Shaping a minibinder for a CYTH domain-containing protein

The site on this CYTH domain-containing protein from Streptosporangiaceae posed a mixed chemical problem. Its helices and loops put greasy side chains right beside charged ones, so a binder had to cover hydrophobic surface without stranding charges away from water. No binder here was made or assayed, and all structures and binding effects are computed predictions.

Target sequence: MIVTYTPQGGTEETWDYKQADLTSAEAELVEDATGLTIDEFEVDLMKGRVKCKRALLWLHMRKEHPNLRFSEVDFKVGDLKTEFDREEKRELRERLEKSGLSGPQLEMALKLLADDEPDEPKPVKSPKKDSGATDA

Starting binder: GVEKKLESFIKAFLQFLKFEGRYIDGDEEFEDDEISKKLAELYAKMLEFMDEDVFEKKYSSGDENDGKVEKAENFVDDQMDELLELIKKKKKKQ

This is the structural model for those sequences.
């Protein structure tokens, strides 16, 4: 999962969140703060639950601020966005071939899973994700 | 617009597909079809959505289409809540 945080007046940050890369301590921090198991946390993230977005941002910020409390993290909800990462997109394209989806539905799903290489006219062009120096 | 609502359906379908892979690739914790059944229901609903073009109506009669849009969004939310319940059940049986 690619997380993009654009604070007002600050620099946009982009990082990759992978459940498999969590340490046990990090997983417990998220579970304690949200009251969710890690898998429940991921589903509620998909639904856009604010508490889960806060936990994502908090977990990231703790890398430089280990004593940061969950309650001290405040942000505008619209400033934090999530996307499928490159590995997730590749895996989903493979499963999509077996899913029985066809026609215009398949075309739109493949468009959402498109690789972010050179034809990346999206806002990530401002080298948020190695897309170059200029926005399209 | 219709494109954004359809995009939400497809994102939900892709998230279910992701979780199907996580739970099935291991030990078939979902016996044969619980998540696959929900994927089929999501797909069927998505087909209704795209075929009818309810959000890109060329004429005004919005009330009945608004109800259909709301039912589709509620269906996606309900499927996500059922995914949560499936996850809770599997965790309890561990």
């Amino acid at each position: 999962m690619i997380v993009t945080y654009t604070p007002q007046g600050g620099t946009e940050e982009t990082w990759d969140y992978k459940q498999a890369d969590l340490t046990s301590a990090e997983a417990e921090l998220v579970e304690d703060a949200t009251g969710l198991t890690i898998d429940e946390f991921e589903v509620d993230l998909m639904k856009g639950r604010v508490k889960c977005k806060r936990a994502l941002l908090w977990l990231h910020m703790r890398k430089e601020h280990p004593n940061l409390r969950f309650s001290e993290v405040d942000f505008k909800v619209g400033d934090l966005k999530t996307e499928f990462d490159r590995e997730e997109k590749r895996e989903l394209r493979e499963r999509l071939e077996k899913s029985g989806l066809s026609g215009p539905q398949l075309e739109m799903a493949l468009k959402l899973l498109a690789d972010d290489e050179p034809d990346e006219p999206k806002p990530v062009k401002s080298p948020k994700k190695d897309s170059g120096a200029t926005d399209a | 617009g219709v494109e954004k609502k359809l995009e939400s359906f497809i994102k939900a379908f892709l998230q279910f597909l992701k979780f199907e892979g996580r739970y099935i690739d291991g030990d078939e914790e979902f016996e044969d079809d619980e998540i696959s059944k929900k994927l089929a229901e999501l797909y069927a609903k998505m087909l209704e959505f795209m075929d009818e073009d309810v959000f890109e109506k060329k004429y005004s009669s919005g009330d009945e289409n608004d109800g259909k849009v709301e039912k589709a969004e509620n269906f996606v939310d309900d499927q996500m809540d059922e995914l949560l319940e499936l996850i809770k059940k599997k965790k309890k049986k561990q």

Every substitution was made on the binder, and each mutant was compared with the incumbent, the best design up to that point.

D77S replaced a helix 4 aspartate that only grazed target K47. Predicted affinity improved, and the mutant became the incumbent. The serine also just grazed that lysine, so its own contacts did not explain the gain. Elsewhere, binder Y23 settled against target D39 and V43, and binder D25 lost an unfavorable approach to target E91.

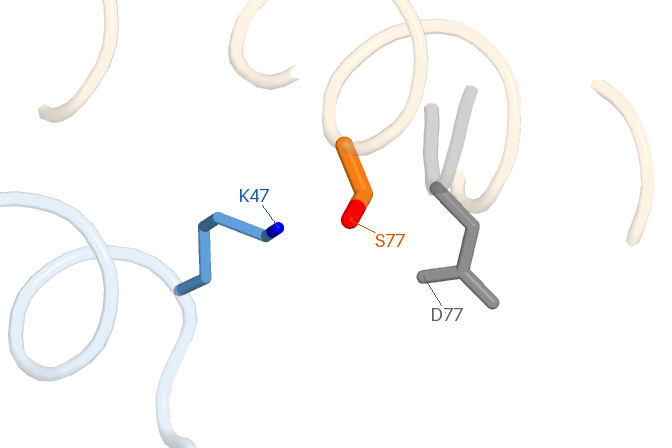
D77S beside target K47, with the old side chain gray, the new one orange and the target blue. Only one of the repeated predictions is pictured each time, with dashes for its possible hydrogen bonds; the text counts only contacts that most of the models share.

F19L+D25T changed a helix 1 ring resting on target V43 and a loop aspartate salt-bridged to target R95. Modelled binding stayed about put, so the incumbent remained. The leucine lay against target M46 instead, and the threonine had no lasting partner. New packing elsewhere may have offset the lost bridge.

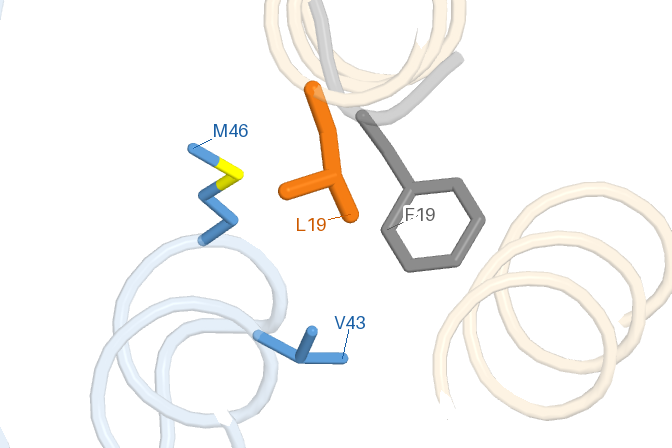
F19L with target V43 and M46.

L6F+L17S+Y23D altered helix 1, where the leucines touched target M108 and L96, respectively, and the tyrosine lay on target D39 and V43. The set was expected to weaken the complex greatly, and no reliable pose emerged. Serine probably left hydrophobic surface uncovered while aspartate faced an acidic patch, but the effects could not be separated.

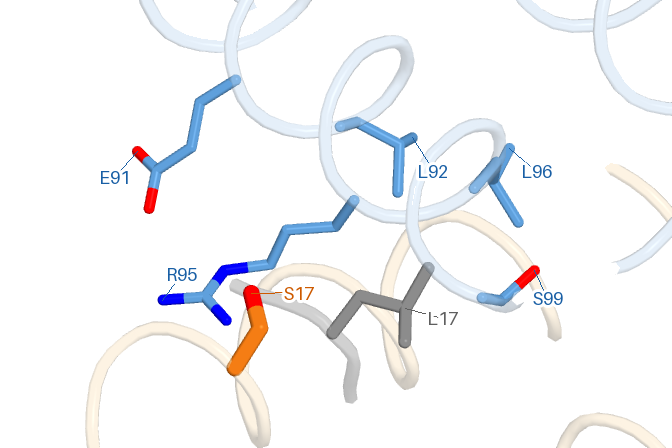
L17S with target L92, R95 and L96.

Q15I+G21I+Y23F replaced a glutamine on target M46 and F84, a glycine hardly reaching target R95, and the tyrosine, which hydrogen-bonded to the backbone of target D39. With these, predicted affinity rose, and all were carried forward. Binder I15 kept target M46, I21 covered target E91, L92 and R95, and F23 lay across target D39, E42 and V43. Added nonpolar burial was the likely benefit, since even charged residues offer carbon stems to pack against.

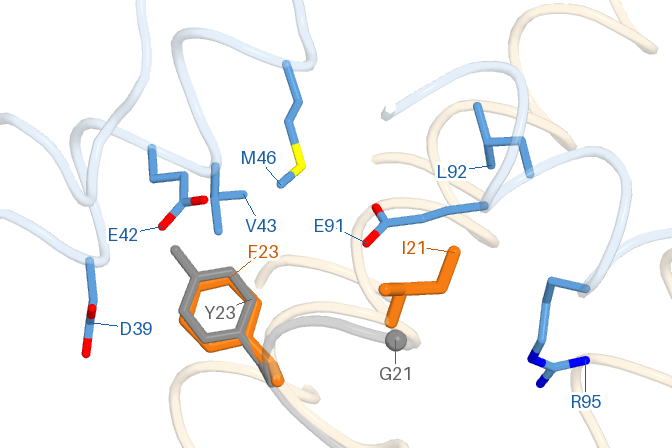
Y23F and G21I with target D39, E42, V43, E91, L92 and R95.

E20Y+D51V+L84N changed a glutamate paired with target R95, a loop aspartate brushing target Q105, and a helix 4 leucine on target D39, E40 and V43. Computed affinity declined steeply. The tyrosine hydrogen-bonded to the arginine, the valine had no stable contact, and the asparagine scarcely reached target V43. Losing both an ion pair and the leucine's packing plausibly did the damage.

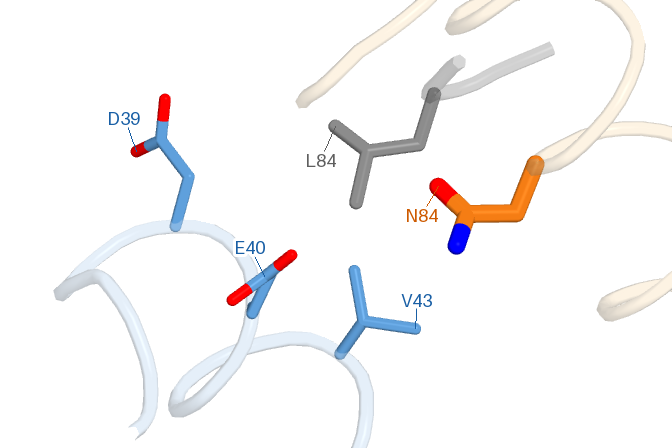
L84N with target D39, E40 and V43.

F19H, on its own, replaced the ring on target V43. Predicted binding went down sharply, and the complex could not be placed with confidence. Since leucine had been tolerated alongside D25T, the likely trouble was histidine's polarity against a nonpolar spot.

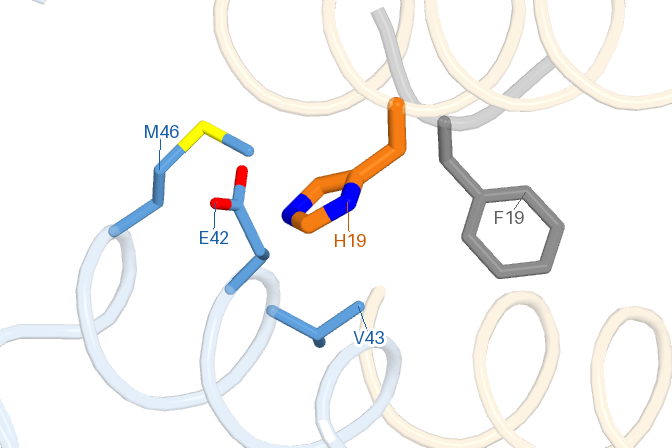
F19H with target E42, V43 and M46.

F19L+D25M revisited that ring on target V43 and the aspartate bridging to target R95. The pair was expected to weaken the complex. Leucine touched target V43 and M46, while methionine leaned on the arginine without pairing its charge. The lost bridge may have mattered, though F19L+D25T had shed it without clear cost in an earlier background.

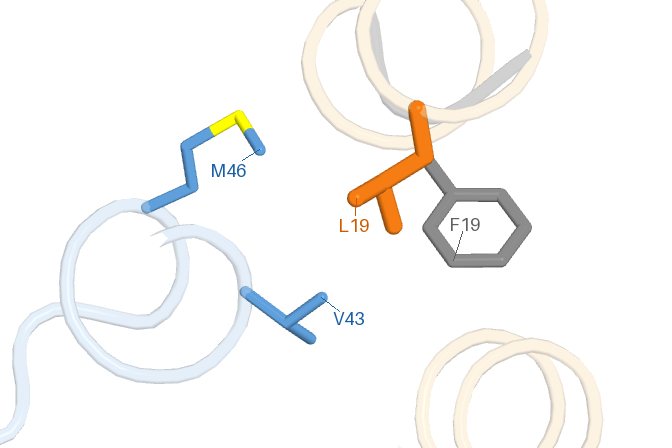
F19L with target V43 and M46.

F13H+K18S+E20A changed a ring on target S99 and L101, a lysine that touched target M46 and F84 and bridged to target E88, and the glutamate paired with target R95. Modelled affinity fell a long way. Histidine and alanine held no steady contacts, serine touched target L92, and binder L17 lost target R95 and L96. This stretch of helix 1 seemed to have loosened its grip.

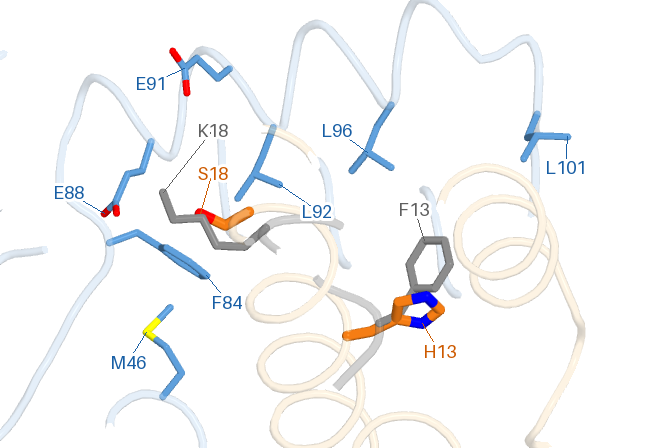
K18S and F13H with target F84, E88, L92 and L101.

E7Q+K18A replaced a glutamate on target M108 and L112, plus the same lysine bridging to target E88. Predicted affinity improved, making this the incumbent. Glutamine kept the glutamate's partners and alanine sat against target F84. The lysine's salt bridge was gone, as were those of binder R22 to target D39 and E42. Removing charge from beside hydrophobic surface may have outweighed those losses.

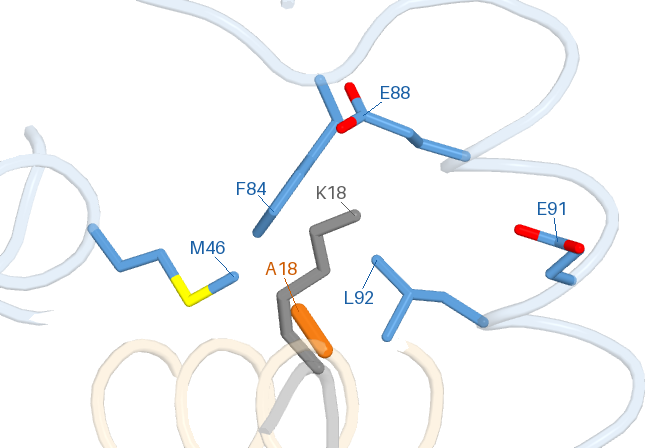
K18A with target M46, F84, E88 and L92.

D25N+S77T+L84K changed the aspartate paired with target R95, a serine by now hydrogen-bonded to target K47, and the leucine on target D39, E40 and V43. Computed binding went down. Asparagine barely reached the arginine and threonine let go of the lysine. Binder K84 kept target V43 and bridged to target D44, apparently too little compensation.

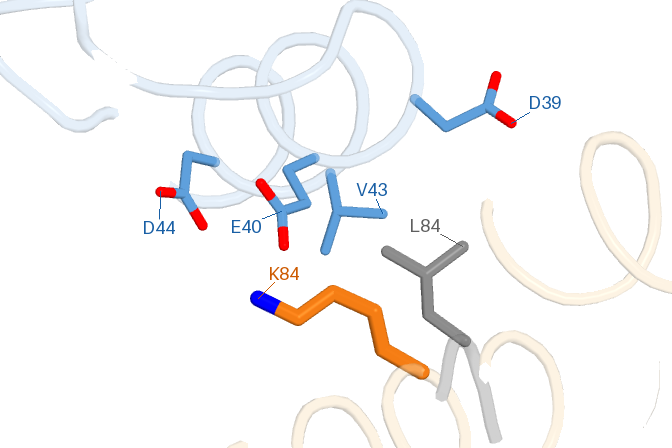
L84K with target D39, E40, V43 and D44.

Q7E+I21G+F23Y restored starting residues where glutamine touched target M108 and L112, isoleucine covered target E91, L92 and R95, and phenylalanine lay on target D39, E42 and V43. The reversal was expected to weaken the complex severely. Glutamate lost target M108, glycine only skimmed target R95, and tyrosine lost target E42. This supported the value of the packing as a group, without singling out a position.

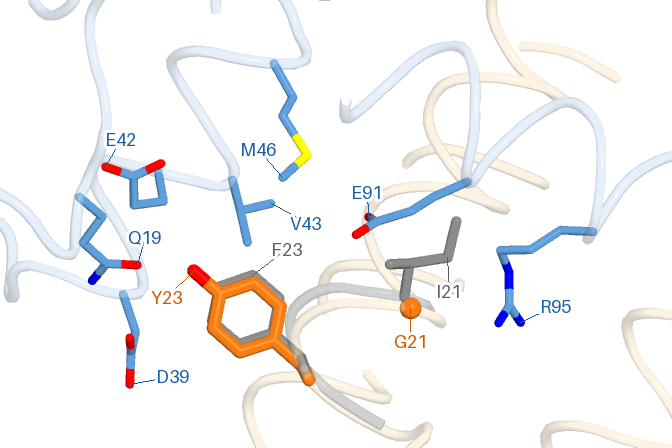
F23Y and I21G with target D39, E42, V43, E91 and R95.

A12R+I15Y+I21P replaced an alanine with no regular partner, the isoleucine on target M46, and the isoleucine on target E91, L92 and R95. Predicted affinity fell drastically, leaving no trustworthy pose. Proline could have distorted helix 1, and the larger side chains could have crowded the interface.

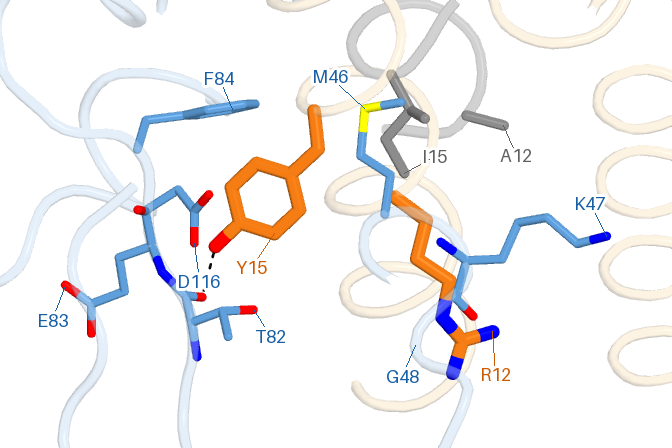
I15Y and A12R with target M46, K47, E83 and F84.

L14I+F30V+K91R changed a leucine on target L96 and L113, a loop phenylalanine with no steady target contact, and a helix 4 lysine just brushing target D39. Modelled affinity improved, and this mutant took over as incumbent. Isoleucine nestled among target F84, L92, L96 and A109, arginine formed a salt bridge with target D39, and valine stayed uninvolved. Better pocket fit and the ion pair were both plausible contributors.

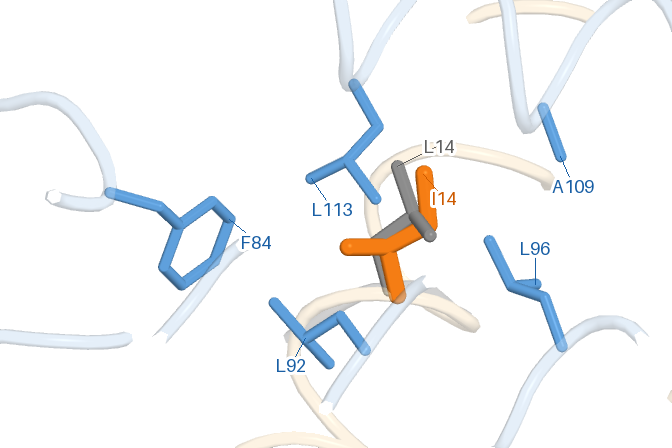
L14I with target F84, L92, L96, A109 and L113.

L47F swapped a helix 2 leucine lying on target G100 and L101. Predicted binding stayed essentially put, and the leucine was retained. The ring touched the same residues, suggesting that extra bulk bought nothing on this loop.

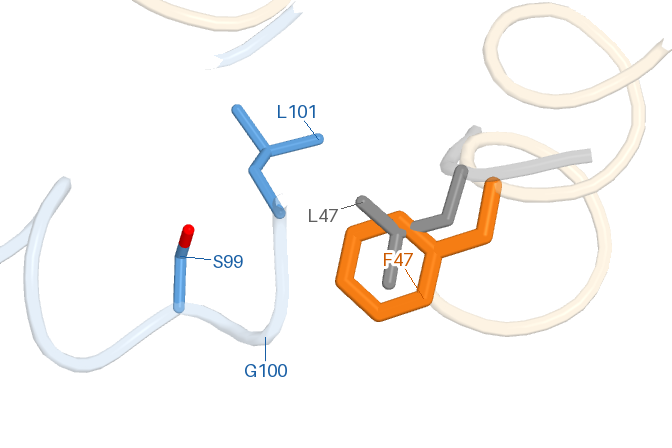
L47F with target S99, G100 and L101.

L39M changed a helix 2 leucine with no sustained target contact. It was expected to leave the complex about unchanged and was not kept. Methionine found no partner either, as might be expected of a conservative swap outside the interface.

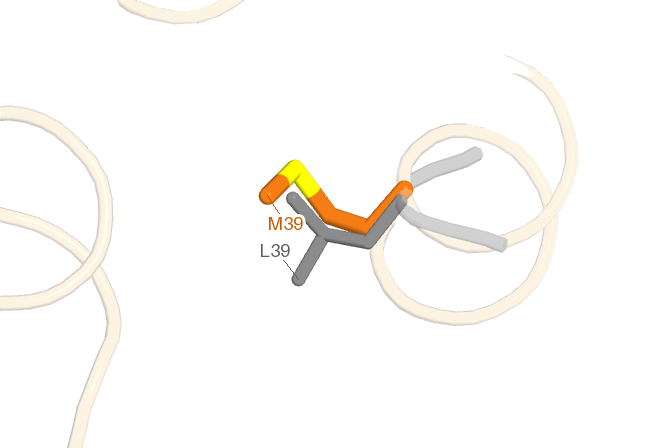
L39M, with no target residue near enough to draw.

I10L+E85L+R91Y replaced an isoleucine on target Q105, M108, A109 and L112, a glutamate uncomfortably near target E40, and the arginine bridging to target D39. Computed affinity fell heavily. Binder L10 traded target Q105 for L101, while the other new residues made no steady contact. Relieving the repulsion apparently could not cover the lost bridge or the altered fit.

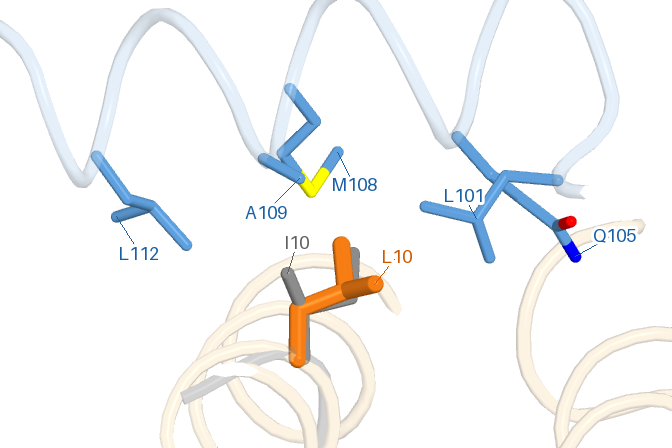
I10L with target L101, Q105, M108, A109 and L112.

I15T+R22A+E85P changed the isoleucine on target M46, an arginine that touched that methionine and hydrogen-bonded to target Q19, and the glutamate near target E40. Predicted affinity declined sharply. The pose shifted, putting threonine on target F84 and alanine on target E91, and binder K88 lost its bridge to target E40. Lost anchoring and a proline in helix 4 were both possible causes.

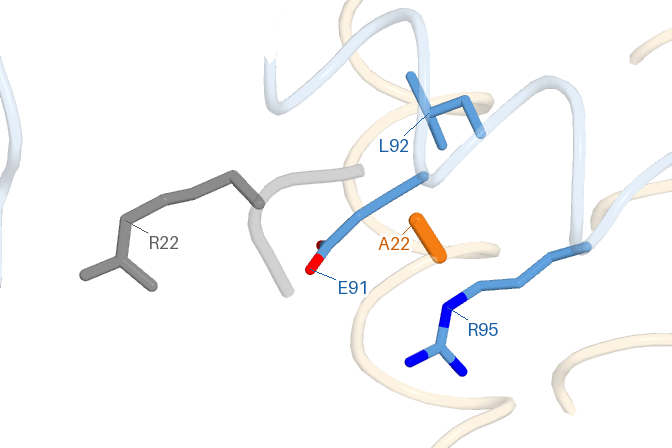
R22A with target E91, L92 and R95, the old binder overlaid on the new pose.

I10R+F19Y+R22A altered the isoleucine on target Q105, M108, A109 and L112, the ring on target V43, and the arginine reaching target Q19. Modelled binding went far down, with no dependable pose. A charge in a greasy patch was an obvious suspect, although the added hydroxyl and missing arginine could also have hurt.

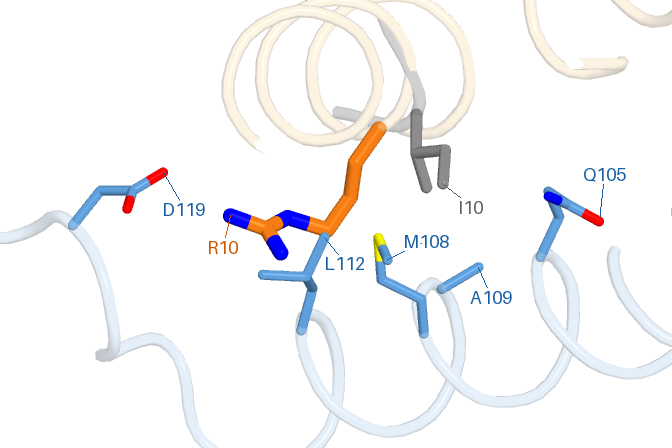
I10R with target Q105, M108, A109 and L112, the mutant overlaid on the earlier design's pose.

The best design overall carried E7Q+L14I+Q15I+K18A+G21I+Y23F+F30V+D77S+K91R. It had a confidently modelled interface and was predicted to bind far better than the start.

Final binder: GVEKKLQSFIKAFIIFLAFEIRFIDGDEEVEDDEISKKLAELYAKMLEFMDEDVFEKKYSSGDENDGKVEKAENFVSDQMDELLELIKKKRKKQ

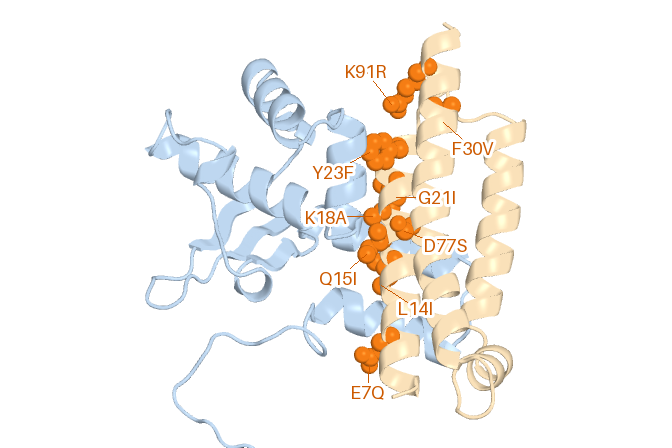
The final complex, with the target pale blue, the binder pale orange and the changed side chains as orange spheres.

Overall, the predictions favored a largely nonpolar face on binder helix 1, though most positions were only tested in combination. That meant aliphatic side chains at binder 10, 14 and 17 against target L92, L96, M108, A109 and L112, a phenyl ring at binder 13 on target L101, and isoleucines at binder 15 and 21 on target M46 and L92, respectively. Target V43 suited hydrophobic residues at binder 19, 23 and 84. Neutral glutamine at binder 7 and small alanine at 18 fitted alongside.

Around that core, the models favored acids at binder 20 and 25 for target R95, arginines at binder 22 and 91 for target Q19 and D39, respectively, and serine at binder 77 beside target K47. They argued against histidine at binder 19 most directly, and more tentatively against other polar or charged groups in the core, prolines in the contact helices, and stripping the packing at binder 21.